The target is an archaeal ASCH domain-containing protein, possibly just one domain of it. The site of interest combines a stretch of β-strand surface with a neighbouring helix and loops, and the binder is a nanobody.

Target sequence: MDFSQDWKKLDDRVFATIRIHKGELKYSPDENVEIVSPKKRFTANVLYSCSNKLKEIPMTFLQYDLEAKKGETRRDLYNKLAKRYPRSDPPEDDDTVTIYLLERL

Starting nanobody: QVQLVESGGGLVQPGGSLRLSCAASGFTFSDSAMIWVRQAPGKGPEWIAYIDKELSVLRDDSTKGRFTISRDNAKNTLYLQMTSLKPEDTALYYCARFELGKSPYDYRGPGTQVTVSS

Computed backbone of the complex, before any changes:
């Protein structure tokens, strides 16, 4: 499981991440996964996952995942999220997403 | 001390309905986000639903909108309304307090068994 930045959440024993699926399954509960960022590498267990459409994801999860600044709107957060994906395939309201809850081993 | 006690499970025929309850004590329930999780024998745990203090909800798409999470802050009680029950919904159902960046396992009750069978 790759991260493009050394997000502060990666220092927590338990953390969450949002992944947009373009029709692929990635990780299952109780799976051990390798977490890789520019400066960090460790193993984590997938505790839980929950999937729905991006529009159904509560703001608190988006704010957490994107390290939102005060006053950022859902549109602002979608623009931040779009930086993680190709410009030809930006995040949309009806995209399927999974929230993974992970525990560092 | 934090306590969560689940109830309302039982035996039900396919297509039936149940309402699960989770009685909370030992913390400020109205300030907490809450989740429902289920676990069937030989399977990993499934995160079914989430509700926060502002009543924003997340439901896992696998239930196809058949399950509804709700809360009554005056009674310190979390609910899961289950409809159109299927045999694959057979599991032990737990509630938990939820906080991003912290483990949701700090306190759970024994869970409540839901069995869907002809």
């Amino acid at each position: 499981m790759d991260f493009s930045q050394d997000w502060k959440k990666l220092d927590d024993r338990v953390f969450a991440t949002i992944r947009i699926h373009k029709g692929e399954l990635k990780y299952s509960p109780d799976e051990n996964v390798e977490i890789v960022s520019p400066k960090k590498r460790f193993t984590a267990n997938v505790l839980y996952s929950c999937s729905n459409k991006l529009k159904e994801i509560p703001m608190t999860f988006l704010q957490y995942d994107l390290e939102a600044k005060k006053g950022e709107t859902r549109r602002d957060l979608y623009n931040k999220l779009a930086k993680r994906y190709p410009r030809s395939d930006p995040p949309e309201d009806d995209d399927t997403v999974t929230i993974y809850l992970l525990e560092r081993l | 001390q934090v306590q969560l006690v689940e109830s309302g499970g039982g035996l039900v025929q396919p297509g039936g309905s149940l309402r699960l309850s989770c009685a909370a004590s030992g913390f400020t329930f109205s300030d907490s986000a809450m989740i429902w999780v289920r676990q069937a024998p030989g399977k990993g745990p499934e995160w079914i639903a989430y509700i926060d203090k502002e009543l924003s909800v997340l439901r896992d798409d696998s239930t196809k909108g058949r399950f509804t999470i709700s809360r009554d802050n005056a009674k310190n009680t979390l609910y899961l309304q289950m409809t159109s029950l299927k045999p694959e919904d057979t599991a032990l159902y737990y509630c938990a307090r939820f906080e991003l960046g912290k483990s949701p396992y700090d306190y759970r009750g024994p869970g409540t068994q839901v069995t869907v069978s002809s």

Residues are numbered sequentially along each chain, not by an antibody scheme. All the structures and outcomes here are computed predictions, untested by experiment.

At the start, the nanobody's Ile35, Val37, Pro45 and Trp47 gather around target Tyr48, as do Pro104 and Tyr105 of CDR3. Its CDR2 and the framework just beyond run along target Cys50 to Asn52 and reach Pro58, while binder Trp47, Tyr50, Phe98 and Leu100 meet Phe61 on the target's helix. Each mutant is made from, and compared with, the best design so far, which we call the reference.

What happens if we shorten a CDR2 side chain with Leu58→Ala? The modelled interaction gets much weaker. Leucine lies against target Cys50 and Pro58, whereas alanine reaches only Pro58. Elsewhere, binder Leu100 loses target Phe61, and binder Gly101 gains a backbone hydrogen bond with target Val14. The lost nonpolar contact probably outweighs that bond, and the starting design remains the reference.

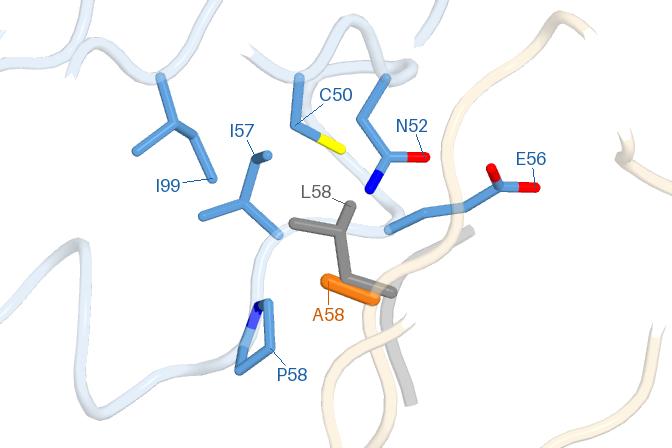
Leu58→Ala, with the old side chain gray, the new one orange, and target residues including Cys50 and Pro58 blue. These views use one predicted model apiece and draw its polar contacts as dashes; the text follows the consensus of the predictions, so the two can differ.

And if we put an aromatic ring there, with Leu58→Phe? This mutation is predicted to be beneficial. Phenylalanine keeps target Cys50 and Pro58 and adds Ser51, Asn52, Glu56, Ile57 and Ile99. The broad, flat ring seems to fill a hollow between strand and helix that leucine only partly occupies. We carry Phe58 forward in the new reference.

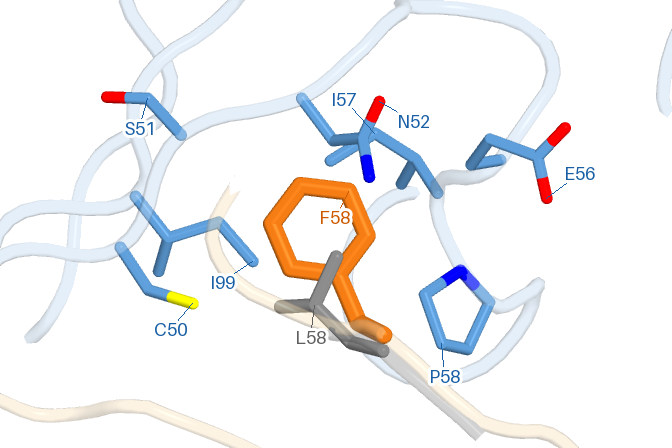
Leu58→Phe among target Cys50, Ser51, Asn52, Glu56, Ile57, Pro58 and Ile99.

How does a branched aliphatic residue compare, in Phe58→Ile? It is inferior by the score. Isoleucine touches target Cys50, Pro58 and Phe61 but gives up the ring's other partners, including Ile57 and Ile99. Both side chains are hydrophobic, so the difference probably lies in shape and reach.

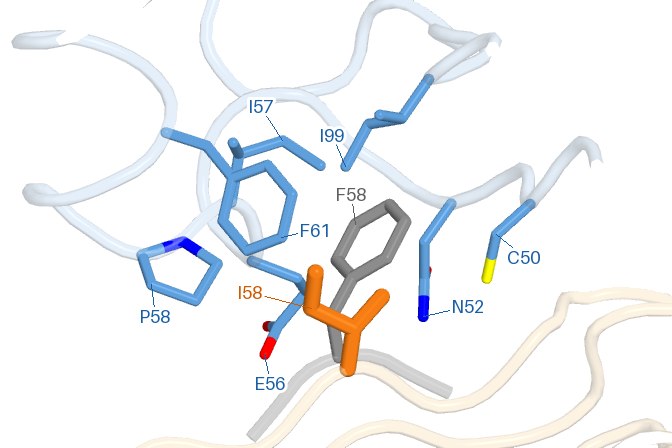
Phe58→Ile near target Cys50, Ile57, Pro58, Phe61 and Ile99.

What do you expect from Gly101→Tyr, in CDR3? The change is predicted to be neutral. Glycine only grazes target Val14, while tyrosine rests against target Tyr64. An aromatic contact can help, but here it may just repay the cost of ordering a large side chain in place of a flexible glycine. The reference keeps Gly101.

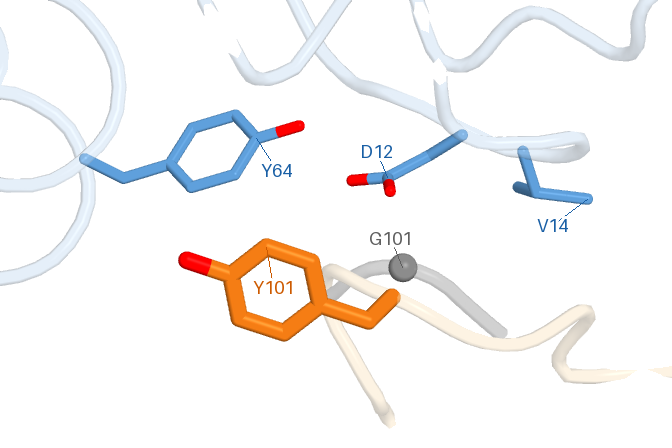
Gly101→Tyr with target Asp12, Val14 and Tyr64.

Suppose we trade a charge for a large ring in CDR2, with Arg59→Trp? The modelled interaction stays about the same, and Arg59 is retained. Either residue makes a hydrogen bond to target Asn52 through its own backbone. That is likely why two such different side chains fare alike: the contact uses atoms they share.

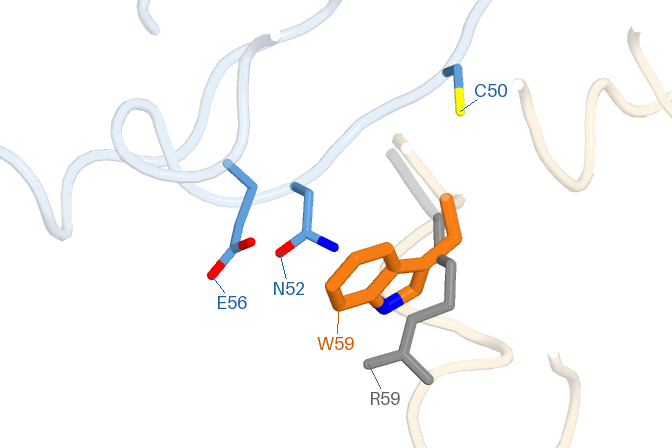
Arg59→Trp beside target Cys50, Asn52 and Glu56.

What about trading a ring for a charge, with Tyr50→Arg in the same loop? This is predicted to be deleterious. Tyrosine lies against target Pro58 and Phe61, but arginine keeps only Phe61, and binder Phe58 also loses target Ser51. Proline and phenylalanine offer nonpolar faces, which probably suit an aromatic ring better than a flexible, charged chain.

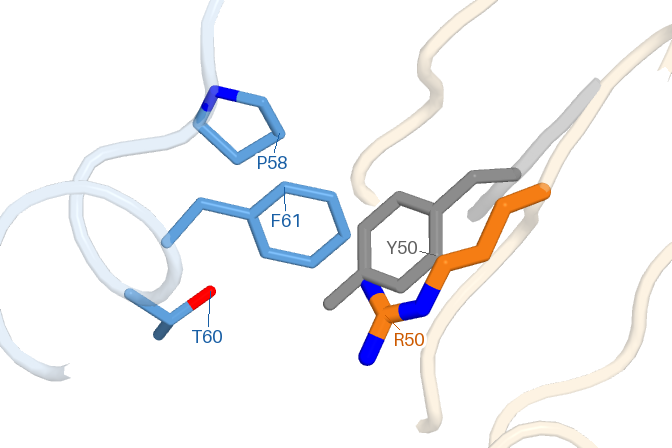
Tyr50→Arg with target Pro58, Thr60 and Phe61.

How does the design respond to Tyr105→Thr, in CDR3? The modelled interaction gets stronger. Tyrosine sits against target Leu47 and Tyr48, whereas threonine merely brushes Tyr48, so the contacts do not explain the gain. Perhaps the smaller residue lets the loop settle more comfortably. This mutant becomes the reference, carrying both Phe58 and Thr105.

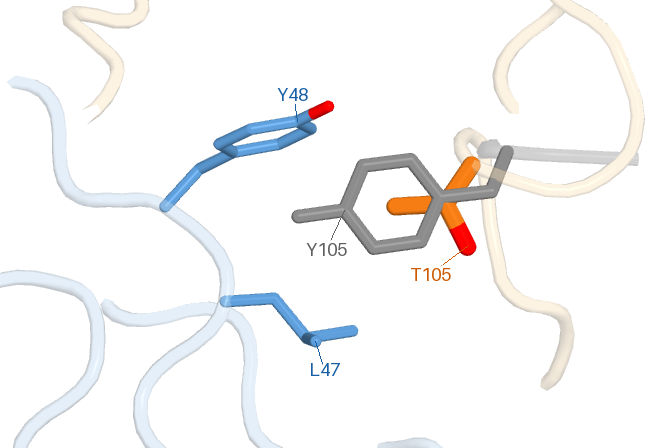
Tyr105→Thr next to target Leu47 and Tyr48.

With Thr105 in place, how does Phe58→Ile fare? Once again the mutant is inferior by the score. Isoleucine now reaches only target Pro58 and Phe61, leaving the strand from Cys50 to Asn52 that the ring covers. The same result in both backgrounds suggests that the preference is local to position 58.

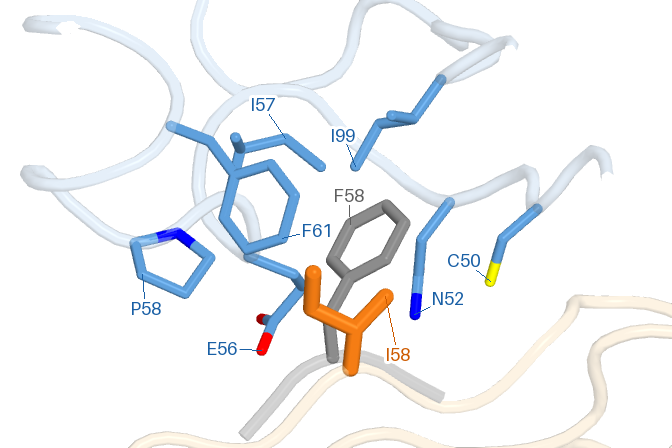
Phe58→Ile with target Cys50, Asn52, Pro58 and Phe61.

What if that position becomes small and polar, through Phe58→Ser? The mutation is predicted to be strongly deleterious. No reliable arrangement of the complex emerges, so we cannot assign contacts to the serine. A reasonable inference is that it offers too little surface to replace a ring lying against target Cys50, Ile57, Pro58 and Ile99.

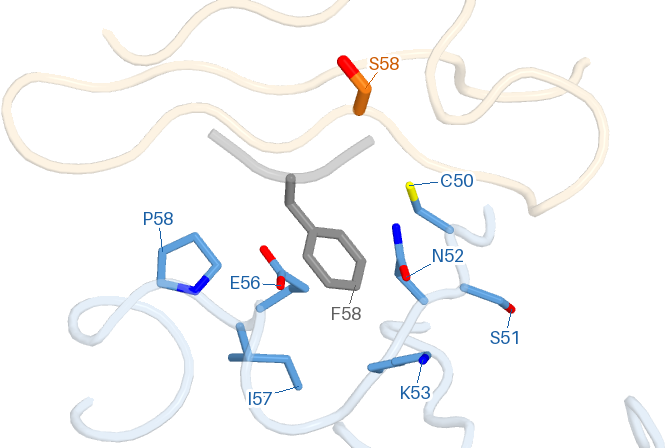
Phe58→Ser, laid onto the reference pose, near target Cys50, Asn52, Ile57 and Pro58.

And if we keep the ring and add a hydroxyl, with Phe58→Tyr? The modelled interaction gets weaker. Tyrosine retains all of phenylalanine's partners and adds hydrogen bonds to the backbone of target Asn52 and Val97, so the contacts alone would mislead us. A buried hydroxyl must give up its water and find room, and those costs may exceed what the new bonds return.

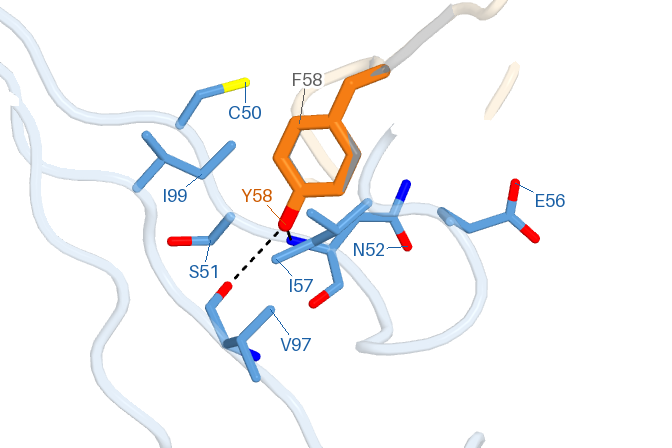
Phe58→Tyr among target Cys50, Asn52, Ile57, Val97 and Ile99.

Where does Phe58→Leu leave us, restoring the original residue alongside Thr105? It leaves us with an inferior design by the score. Leucine again touches just target Cys50 and Pro58, without the ring's wider reach. Phenylalanine therefore appears to keep its advantage whether position 105 holds tyrosine or threonine.

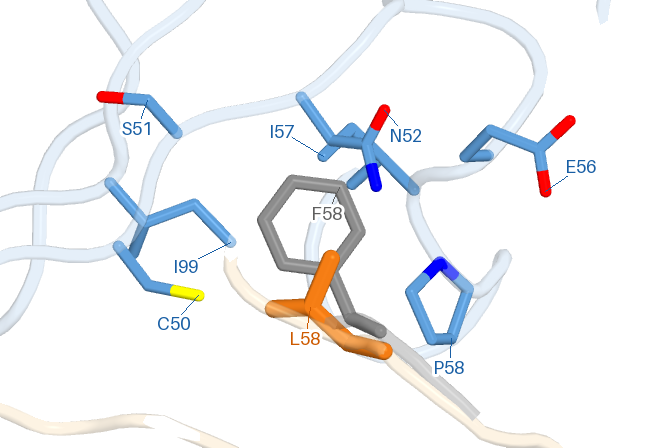
Phe58→Leu with target Cys50, Ser51, Asn52, Glu56, Ile57, Pro58 and Ile99.

What follows from removing a negative charge in CDR2, with Asp52→Ser? The change is predicted to be deleterious. Aspartate only skims target Pro58 and Thr60, and serine makes no lasting contact, although binder Asp61 now also leans on target Ser51. These small shifts hardly account for the loss. Aspartate may help shape its own loop, as it often does in turns.

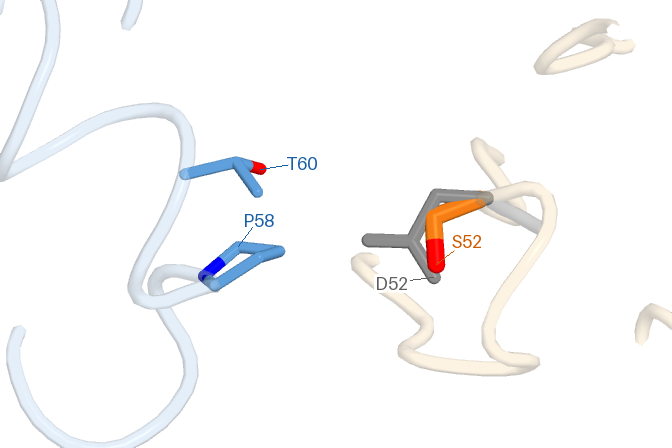
Asp52→Ser near target Pro58 and Thr60.

How would a long, positively charged side chain do, in Phe58→Arg? It is far inferior by the score, and the prediction cannot place the nanobody with any certainty. Arginine has plenty of length, but taking the ring's place would put a charge beside target Ile57, Pro58 and Ile99. Stripping water from that charge is probably too costly, even with target Glu56 nearby.

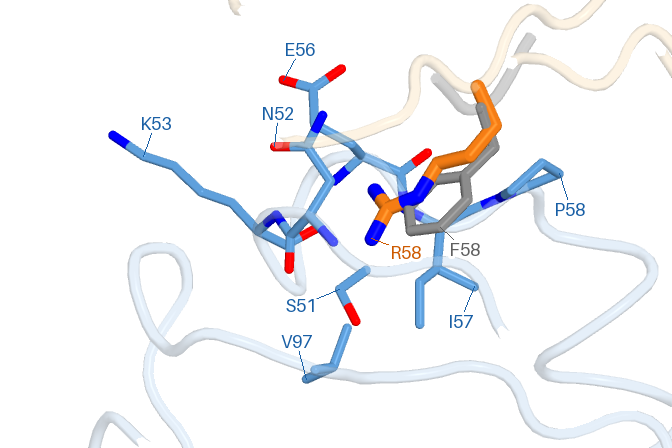
Phe58→Arg, laid onto the reference pose, near target Asn52, Lys53, Glu56, Ile57 and Pro58.

What does Tyr50→Arg do now that the reference carries Thr105? The modelled interaction gets much weaker. As before, arginine holds target Phe61 and loses Pro58. This time binder Leu100 also loses target Phe61, while binder Gly101 gains a backbone hydrogen bond with target Val14. We saw that CDR3 pattern with Leu58→Ala, which suggests that disturbing CDR2 can shift contacts across the interface.

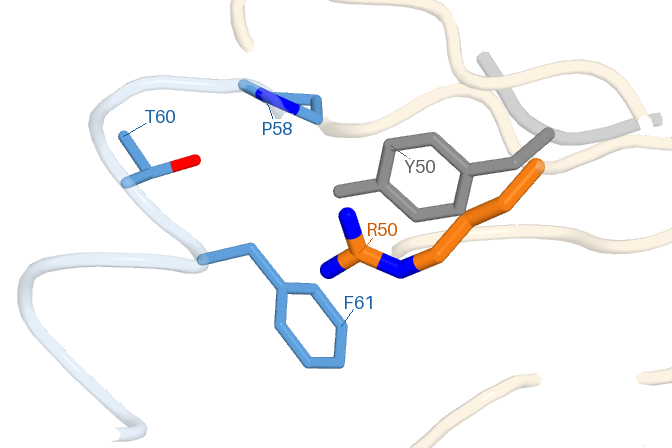
Tyr50→Arg beside target Pro58, Thr60 and Phe61.

What would you guess for Leu100→Tyr, in CDR3? It is predicted to be neutral. Both residues lie against target Phe61 and Tyr64, and tyrosine adds hydrogen bonds to the Thr60 side chain and the backbone of Thr60 and Phe61. Those bonds may simply replace ones made with water, leaving the shared nonpolar contact to do the work. Leu100 stays.

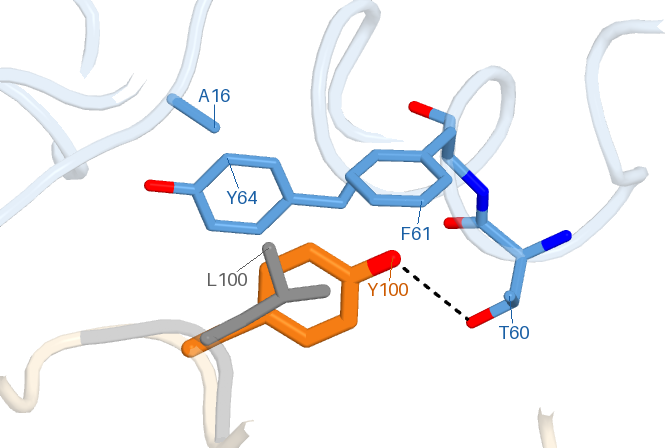
Leu100→Tyr with target Ala16, Thr60, Phe61 and Tyr64.

Suppose CDR2 receives a longer, uncharged side chain, through Asp52→Gln? This is predicted to be strongly deleterious. Glutamine forms a hydrogen bond to target Thr60, where aspartate has only glancing contact with Pro58 and Thr60, so the contacts give no reason for the drop. Since serine also loses ground, aspartate's charge or its particular geometry may be what matters.

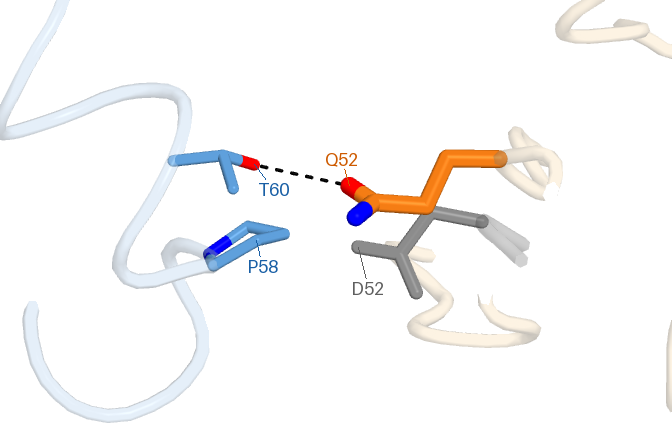
Asp52→Gln next to target Pro58 and Thr60.

How does a compact hydrophobic residue behave, in Phe58→Val? The mutant is far inferior by the score. Of the ring's target partners valine keeps only Pro58, and binder Asp61 no longer rests against target Asn52. Valine is a carbon shorter than isoleucine and suffers a larger loss, which fits the idea of a hollow that needs filling.

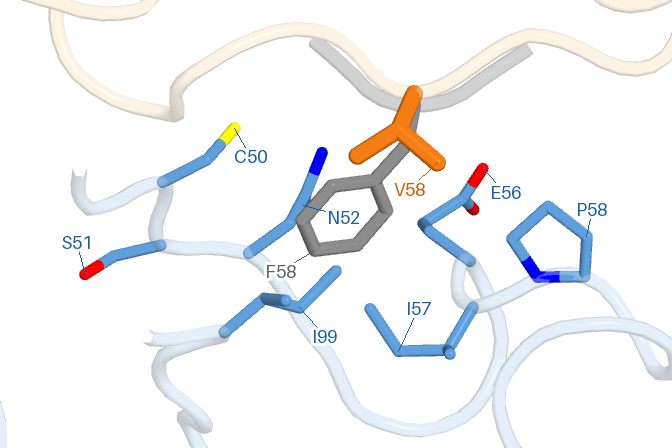
Phe58→Val among target Cys50, Asn52, Ile57, Pro58 and Ile99.

What about a valine in CDR3, with Gly101→Val? The modelled interaction gets weaker. Like glycine in this reference, valine just brushes target Asp12 and Val14, but binder Pro104 leaves target Tyr48 and Leu101 for Val14. Tyrosine at this position was tolerated in an earlier reference, so size alone is an unlikely cause. Valine's branching next to the backbone may redirect the loop.

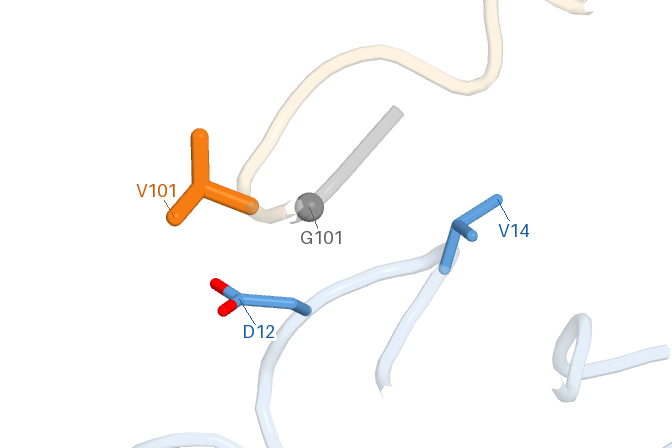
Gly101→Val near target Asp12 and Val14.

And what comes of removing a methyl group in CDR3, with Thr105→Ser? The mutation is predicted to be neutral. Serine makes a hydrogen bond to target Tyr48, which threonine only grazes, while binder Ile35 loses its contact with that same tyrosine. The two changes may offset each other, and the reference keeps Thr105.

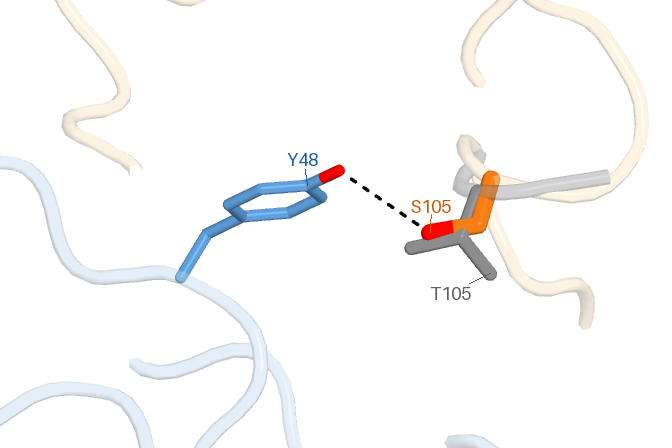
Thr105→Ser beside target Tyr48.

The best design overall is therefore Leu58→Phe/Tyr105→Thr. It is far superior to the start by the score, and its interface is predicted with confidence.

Final nanobody: QVQLVESGGGLVQPGGSLRLSCAASGFTFSDSAMIWVRQAPGKGPEWIAYIDKELSVFRDDSTKGRFTISRDNAKNTLYLQMTSLKPEDTALYYCARFELGKSPTDYRGPGTQVTVSS

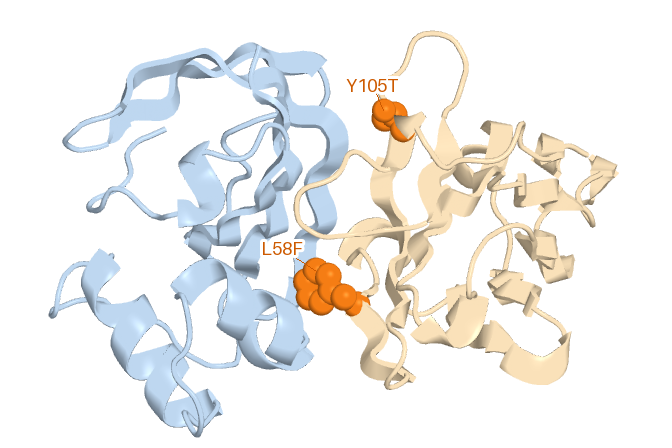
The whole final complex, with the target pale blue, the binder pale orange, and the changed side chains, Phe58 and Thr105, as orange spheres.

So what does this target want from a binder? Most clearly, the predictions favor phenylalanine at binder position 58, set between target Cys50 to Asn52, Glu56 to Pro58, and Ile99. Leucine, isoleucine and even tyrosine fall short, while alanine, valine, serine and arginine do far worse. Nearby, they favor tyrosine over arginine at binder position 50, against target Pro58 and Phe61, and aspartate over serine or glutamine at position 52, despite its scant contact.

Around this centre, binder Ile35, Val37, Pro45, Trp47 and Pro104 give target Tyr48 a largely nonpolar surround, Trp47, Phe98 and Leu100 cover target Phe61, and binder residues 59 to 61 make hydrogen bonds to the target strand. The final model also shows a hydrogen bond from binder Tyr94 to target Tyr48 and a salt bridge from binder Asp106 to target Arg13, though no mutant tests either.

In CDR3, the predictions favor a small polar residue, threonine or serine, at 105. They accept leucine or tyrosine at 100 and glycine or tyrosine at 101, where valine is better avoided. They give little reason to chase extra hydrogen bonds, since those added at binder positions 52, 58, 100 and 105 bring no predicted gain. What they reward is a well-fitted nonpolar ring in CDR2, with the residues around it left intact.